The target was a helix-turn-helix domain-containing protein from Actinomycetes: MVHRVQVRAIDNDERNRLLRIVRRSSGSVVTWRRAQMVLLSAQGMGVPEIAKVTFTSPDRVRDVLHDFNADGFDSLKPKYQAGGHRSSACLSGSRSRRSR

The starting binder was a nanobody of 123 residues: QVQLVETGGGLVQAGGSLRLSCVASGGTFRIIATGWFRQAPGKERDFVAGIQTLFDATYYQDSVKGRFTISRDNAKNTVYLQMNSLKPEDTAVYYCKAYYRLLSDPSTLNDVWGRGTLVTVSS

Predicted structure:
Amino acid sequence: MVHRVQVRAIDNDERNRLLRIVRRSSGSVVTWRRAQMVLLSAQGMGVPEIAKVTFTSPDRVRDVLHDFNADGFDSLKPKYQAGGHRSSACLSGSRSRRSR
Amino acid sequence: QVQLVETGGGLVQAGGSLRLSCVASGGTFRIIATGWFRQAPGKERDFVAGIQTLFDATYYQDSVKGRFTISRDNAKNTVYLQMNSLKPEDTAVYYCKAYYRLLSDPSTLNDVWGRGTLVTVSS
């Protein structure tokens, strides 16, 4: 069996939430790009094609899809701001979240 | 075959503006994404800006954010790069690249490069 990275099944509520993220013009660019990659995967596009049409590397796309499958919508936000806090649930015994 | 033609390059002083155009033609196709790339002498071709036609998602290299704007006119099969606050380091040959599907073979993602247009920014 060939292993392919793709987003897990998403329901209508999740799809609509992703669409709202992408449609917002004032949101974080990082969050918006990640949401776009997730939506493309949900439509059946493979990692190589997503990387091409989003102008990034296949590794970047794989990381985004893996992180979304593991952590859901929290994975779409930047983990830290330049000059600010830095943390994630995987790195410490306490949880914190960051947006960019 | 699908072809891309860039226009709008030229010589401009630092702080000036230029608008590049990339026109797609040649057959029956659906554009999925179009990007602008640039190549300075002795350097590799680098990504500048891109637009994905699903949701008109835009992507920018950090060095051009806030100065360059990518947009498209679907009716004309044209993608634009508005370049403001130009700097000498923006001097390069600018290429557009399109990712597209043929209506006759919608399962295959194809690509094509334009021939390039020279942008020179003098100090």

Numbering runs sequentially along each chain, with no antibody scheme. Every structure and binding effect here was predicted by a model, and none was measured.

The site was largely helical. The binder's CDR2 laid Phe55 against target Leu19, Val22 and Leu39, Ala57 against Trp32, and Tyr59 against Arg33 and Thr54. The target had a Phe55 of its own, in a loop, met by binder Ala33, Phe47 and Tyr59. Target Val53 lay against binder Ile32, Ala33 and Tyr99. From CDR3, Tyr99 and Leu109 rested on target Lys52, and Arg101 formed a salt bridge with target Glu49.

Each trial edited the best design so far, called the reference, and was compared with it.

## Trial 1: positions 33, 34 and 54

We begin with three binder edits: alanine 33 to isoleucine, threonine 34 to alanine and leucine 54 to histidine. Computed binding went down sharply, and the model found no reliable placement for the nanobody. Ala33 had sat against target Val53 and Phe55, while the other two made only glancing contacts. Isoleucine may have crowded that spot, though the edits cannot be separated.

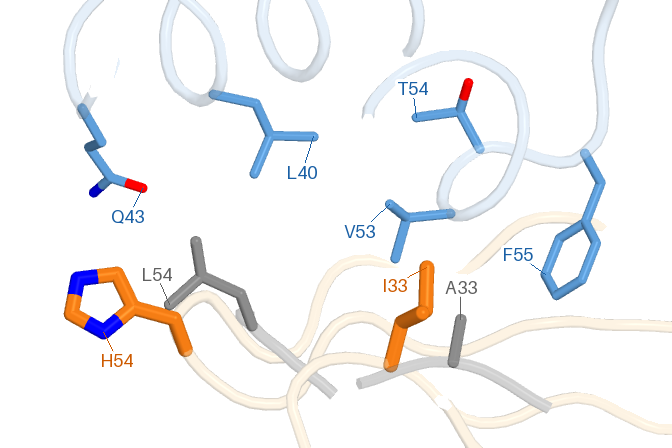
Alanine 33 to isoleucine and leucine 54 to histidine near target Leu40, Val53 and Phe55, with old side chains gray, new ones orange and target residues blue. Here and below, any dashes link polar atoms that lie close in one sampled model; the text goes by what most predictions agree on, which may be fewer bonds.

## Trial 2: position 99

In CDR3, tyrosine 99 to arginine scored far below the reference. The ring had lain against target Lys52 and Val53, and without it the docking became uncertain. A plausible reading is that a positive charge was unwelcome beside the lysine.

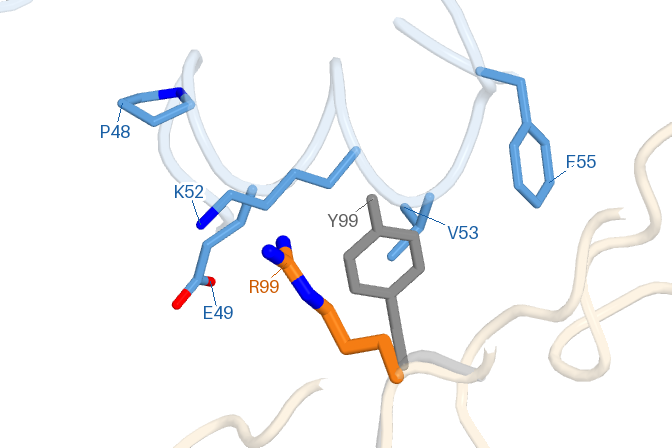
Tyrosine 99 to arginine, laid onto the earlier pose, near target Glu49, Lys52 and Val53.

## Trial 3: positions 34, 51 and 52

With threonine 34 to aspartate, isoleucine 51 to glycine and glutamine 52 to aspartate, the modelled interaction got weaker. No dependable arrangement emerged. Binder residues 34 and 51 had only grazed target Phe55, and Gln52 had brushed target Gln36, Leu40 and Val53. Acids near such greasy surfaces could be costly, as could a glycine that loosens the fold.

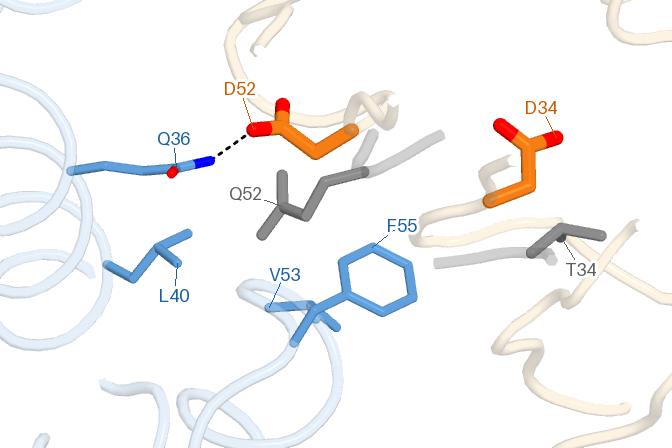
Glutamine 52 to aspartate and threonine 34 to aspartate, with target Gln36, Leu40, Val53 and Phe55.

## Trial 4: position 57

Alanine 57 to valine left computed binding about level. The alanine had rested on target Trp32, whereas valine met Val22 and Gln36, and binder Gln52 also settled against that glutamine. The exchange brought no clear benefit, so the reference stayed.

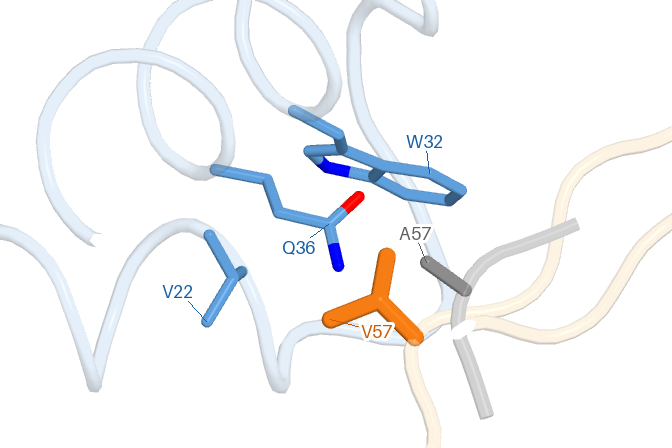
Alanine 57 to valine among target Val22, Trp32 and Gln36.

## Trial 5: positions 52 and 54

Glutamine 52 to asparagine, together with leucine 54 to phenylalanine, was predicted to stabilize the complex. Both original residues had only skimmed the target. Now Asn52 hydrogen-bonded to the backbone of target Val53. Binder Phe54 nestled against target Leu40, Met45 and Val53, and its backbone hydrogen-bonded to Gln36. Binder Tyr99 slipped off Val53, but a well-placed amide and a ring on a hydrophobic patch apparently outweighed that. Both edits were carried into the new reference.

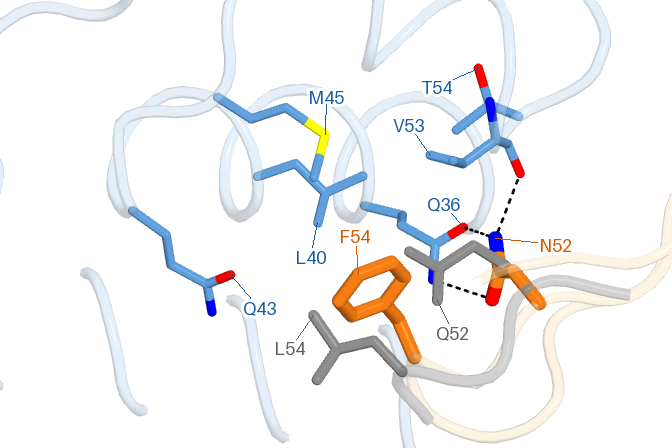
Leucine 54 to phenylalanine and glutamine 52 to asparagine, with target Gln36, Leu40, Met45 and Val53.

## Trial 6: positions 50 and 99

Glycine 50 to tryptophan and tyrosine 99 to aspartate sent computed binding steeply down. The binder could no longer be placed with confidence. Gly50 had lain at the edge of target Phe55, perhaps with no room for a large ring. Aspartate might seem a natural partner for target Lys52, but any such benefit failed to rescue this pair.

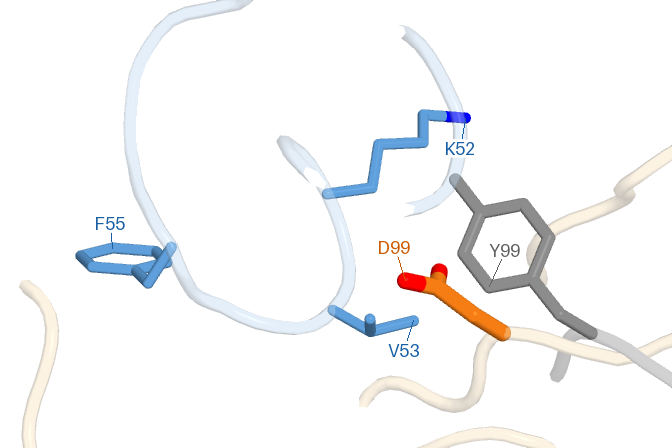
Tyrosine 99 to aspartate beside target Lys52, Val53 and Phe55.

## Trial 7: positions 33, 55 and 109

Next came alanine 33 to tyrosine, phenylalanine 55 to isoleucine and leucine 109 to phenylalanine. The modelled interaction got much weaker, leaving no trustworthy geometry. All three had been packing residues: Ala33 on target Val53 and Phe55, the binder's phenylalanine on the Leu19 patch, and Leu109 on target Glu49. Enlarging residue 33 had again accompanied a heavy loss, though never as a lone edit.

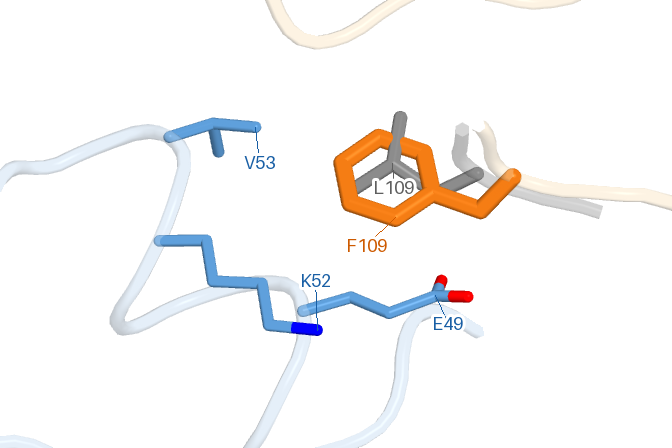
Leucine 109 to phenylalanine, laid onto the earlier pose, near target Glu49, Lys52 and Val53.

## Trial 8: positions 34, 54 and 59

A variant with threonine 34 to serine, phenylalanine 54 to asparagine and tyrosine 59 to isoleucine scored below the reference. Ser34 remained peripheral, and Asn54 kept only target Leu40 of the ring's partners. Ile59 still reached target Arg33 and Thr54, but lacked the tyrosine's contact with Phe55 and its hydrogen bond to Gln36. Fresh packing by binder Phe37 and Ala57 seemingly could not make up for the missing rings.

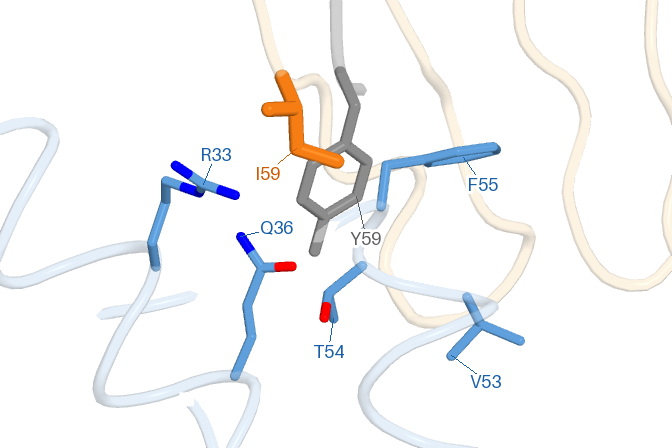
Tyrosine 59 to isoleucine, with target Arg33, Gln36, Thr54 and Phe55.

## Trial 9: positions 34, 99 and 107

Threonine 34 to phenylalanine, tyrosine 99 to leucine and serine 107 to histidine were predicted to destabilize the complex greatly. Thr34 and Ser107 had been on the fringes of target Phe55 and Glu49, respectively, and Tyr99 had lain on Lys52. With the variant's position unresolved, the contacts cannot tell us whether added bulk or the lost tyrosine mattered more.

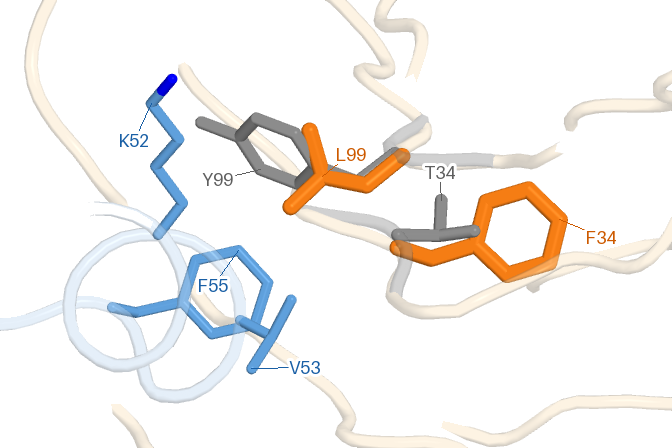
Tyrosine 99 to leucine and threonine 34 to phenylalanine, laid onto the earlier pose, near target Lys52, Val53 and Phe55.

## Trial 10: positions 52 and 55

After asparagine 52 to leucine and phenylalanine 55 to glycine, the modelled interaction was about as strong as before. Leu52 traded the hydrogen bond for packing on target Gln36 and Val53, and Gly55 made little contact. Notice, though, that binder Phe54 left target Leu40 for Leu19 and Leu39, partly covering the vacated patch. That shift may explain how a whole ring could be spared. Neither edit was kept.

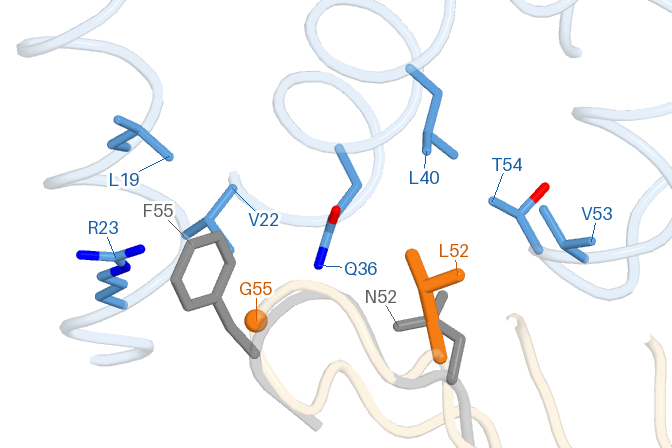
Phenylalanine 55 to glycine and asparagine 52 to leucine, with target Leu19, Val22, Gln36 and Val53.

## Trial 11: positions 35, 99 and 107

Computed binding went far down with glycine 35 to alanine, tyrosine 99 to arginine and serine 107 to methionine. No convincing docking remained. Residues 35 and 107 had scarcely reached target Phe55 and Glu49. Arginine in place of the ring beside target Lys52 had already been very costly alone, making it the likeliest cause.

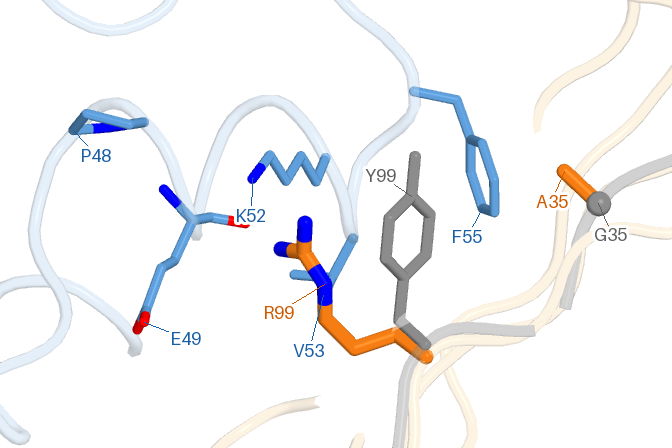
Tyrosine 99 to arginine and glycine 35 to alanine, laid onto the earlier pose, near target Lys52, Val53 and Phe55.

## Trial 12: positions 50 and 55

Pairing glycine 50 to tyrosine with phenylalanine 55 to threonine made the modelled interaction far weaker. The ring on target Leu19, Val22 and Leu39 was gone, and the binder's placement was in doubt. Since that ring had been dispensable in trial 10, suspicion falls on crowding at position 50, although threonine may also have suited the loop poorly.

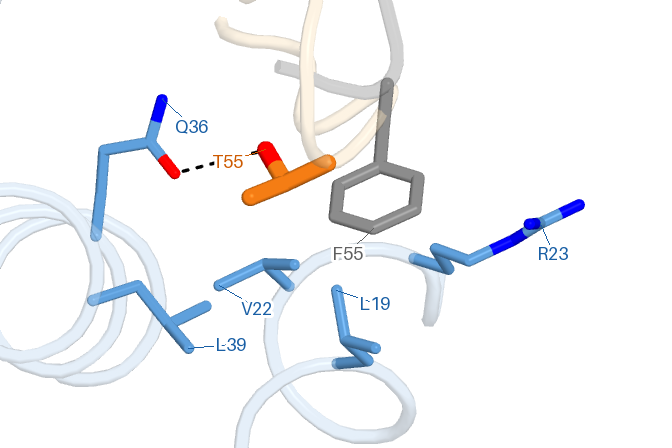
Phenylalanine 55 to threonine near target Leu19, Val22 and Leu39.

## Trial 13: position 32

Isoleucine 32 to valine scored about even with the reference. Either side chain only brushed target Val53, so trimming a carbon presumably cost little. Binder Phe55 picked up target Leu40, but the edit was not carried forward.

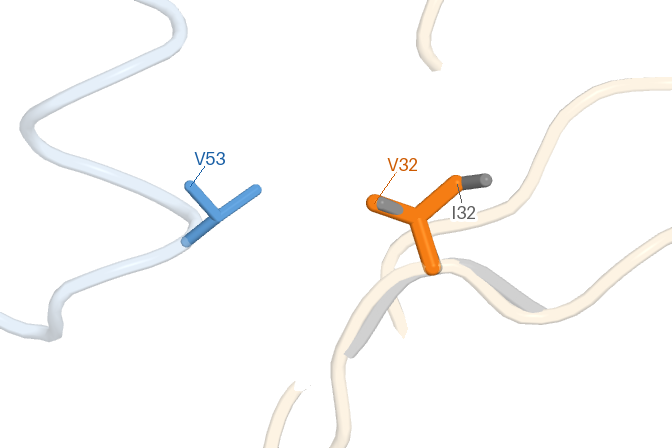
Isoleucine 32 to valine beside target Val53, with the old binder laid onto the new pose.

## Trial 14: positions 51 and 59

Isoleucine 51 to tryptophan plus tyrosine 59 to threonine was predicted to destabilize the complex. For all its size, Trp51 stayed at the margin of target Phe55. Thr59 met target Val29 and Trp32, giving up Arg33, Thr54, Phe55 and the hydrogen bond to Gln36. Despite added packing elsewhere, this again suggested that a short residue at 59 lacked the reach.

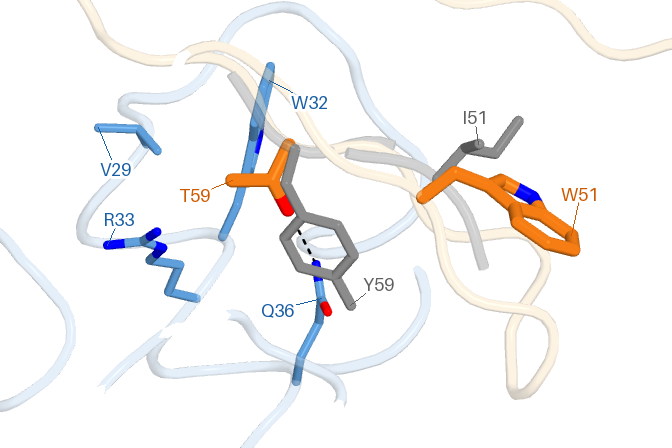
Tyrosine 59 to threonine and isoleucine 51 to tryptophan near target Val29, Trp32 and Arg33, with the old binder laid onto the new pose.

## Trial 15: positions 35, 51 and 54

When glycine 35 to serine, isoleucine 51 to leucine and phenylalanine 54 to glutamate were combined, computed binding went down. Ser35 gained packing on target Phe55, and Leu51 remained marginal. Glu54 held on to target Leu40 but lost Met45, Val53 and the backbone hydrogen bond to Gln36. A carboxylate was probably a poor match for that oily surface.

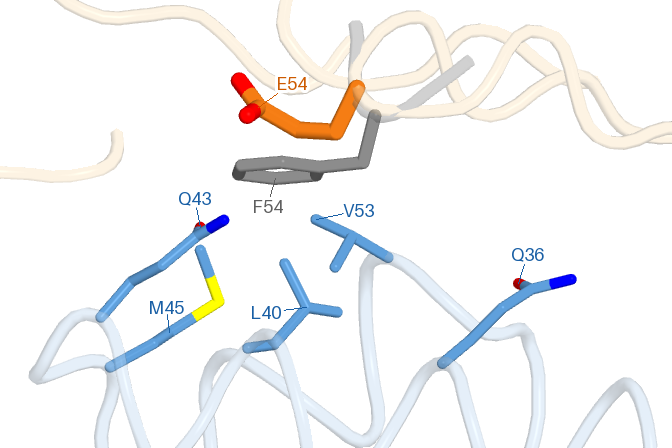
Phenylalanine 54 to glutamate, with target Gln36, Leu40, Met45 and Val53.

## Trial 16: positions 54 and 99

The design with phenylalanine 54 to serine and tyrosine 99 to alanine scored below the reference. Ser54 made no lasting contact, and the hydrogen bonds from binder Asn52 and Tyr59 disappeared as well. Ala99 still lay against target Lys52 and reached Val53, so the binder could dock without that tyrosine. The lost contacts point more toward CDR2, without proving it.

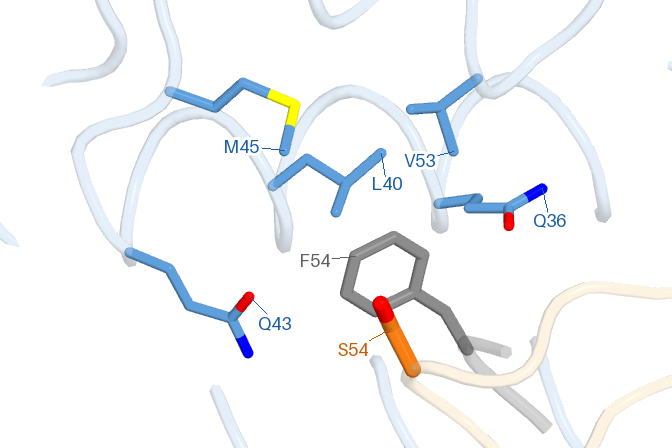
Phenylalanine 54 to serine, with target Gln36, Leu40, Met45 and Val53.

## Trial 17: positions 28, 55 and 59

With threonine 28 to glycine, phenylalanine 55 to tyrosine and tyrosine 59 to arginine, the modelled interaction got stronger. Residue 28 had no stable contact before or after. Binder Tyr55 kept target Leu19 and Val22 and exchanged Leu39 for Arg23. Arg59 gave up target Thr54 and Gln36, but packed on Arg33 and Phe55 and hydrogen-bonded to the latter's backbone. Binder Tyr99 also reached that target ring.

Arg59 brought like charges together at target Arg33, yet arginines can stack, and the backbone bond may have offset the repulsion. No edit can be credited alone, and all three entered the reference.

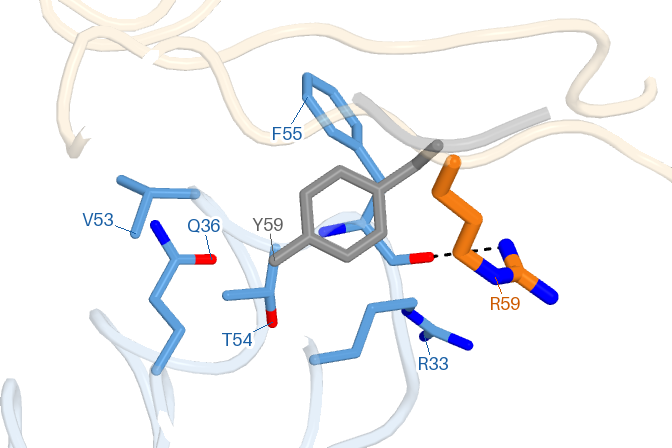
Tyrosine 59 to arginine, with target Arg33, Gln36, Thr54 and Phe55.

## Trial 18: position 57

Alanine 57 to glycine scored above the reference and was kept. The methyl group had rested on target Trp32, while glycine only skimmed Trp32 and Gln36. Contacts alone do not explain the gain. Because the larger valine had been neutral earlier, backbone freedom seems a likelier reason than relief of crowding.

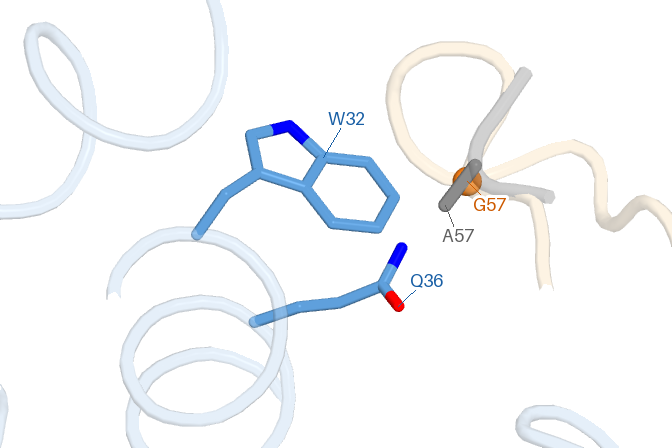
Alanine 57 to glycine beside target Trp32 and Gln36.

## The design and its target

The best design overall came from trial 18: QVQLVETGGGLVQAGGSLRLSCVASGGGFRIIATGWFRQAPGKERDFVAGINTFYDGTRYQDSVKGRFTISRDNAKNTVYLQMNSLKPEDTAVYYCKAYYRLLSDPSTLNDVWGRGTLVTVSS

It carried Gly28, Asn52, Phe54, Tyr55, Gly57 and Arg59, all but the first in CDR2. Its computed binding was far above that of the start, with a confidently modelled interface.

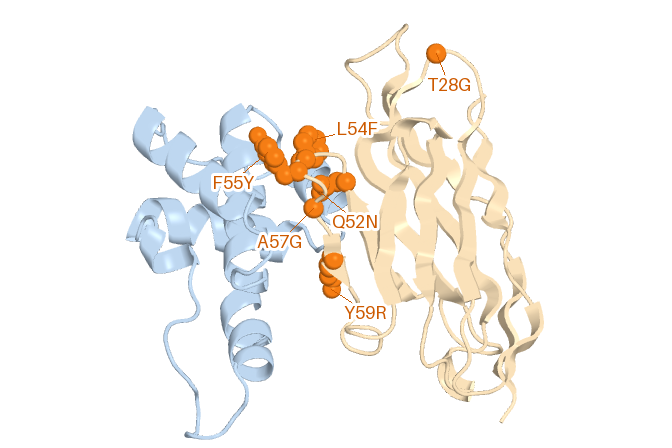
The whole final complex, with the target pale blue, the binder pale orange and side chains that differ from the start as orange spheres.

So what does this target want? The predictions favor aromatic cover from CDR2: phenylalanine at binder position 54 on target Leu40, Met45 and Val53, and tyrosine at 55 on Leu19, Val22 and Arg23. They favor hydrogen bonds alongside it, from asparagine at 52 to target Gln36 and the Val53 backbone, and from a long arginine at 59 to the target's Phe55 backbone. Glycine is preferred at 57.

Around target Val53 and Phe55, the favored binder keeps Ala33 and Gly50 small and retains Phe47, with isoleucine or valine at 32. In CDR3 it keeps Tyr99 and Leu109 against target Lys52, and Arg101 paired with Glu49, although that salt bridge was never tested by an edit.

The clearest thing to avoid is arginine at 99. On weaker evidence, drawn from combined edits, the predictions also disfavor bulk at 33 and 50, polar or charged residues at 54, and short side chains at 59.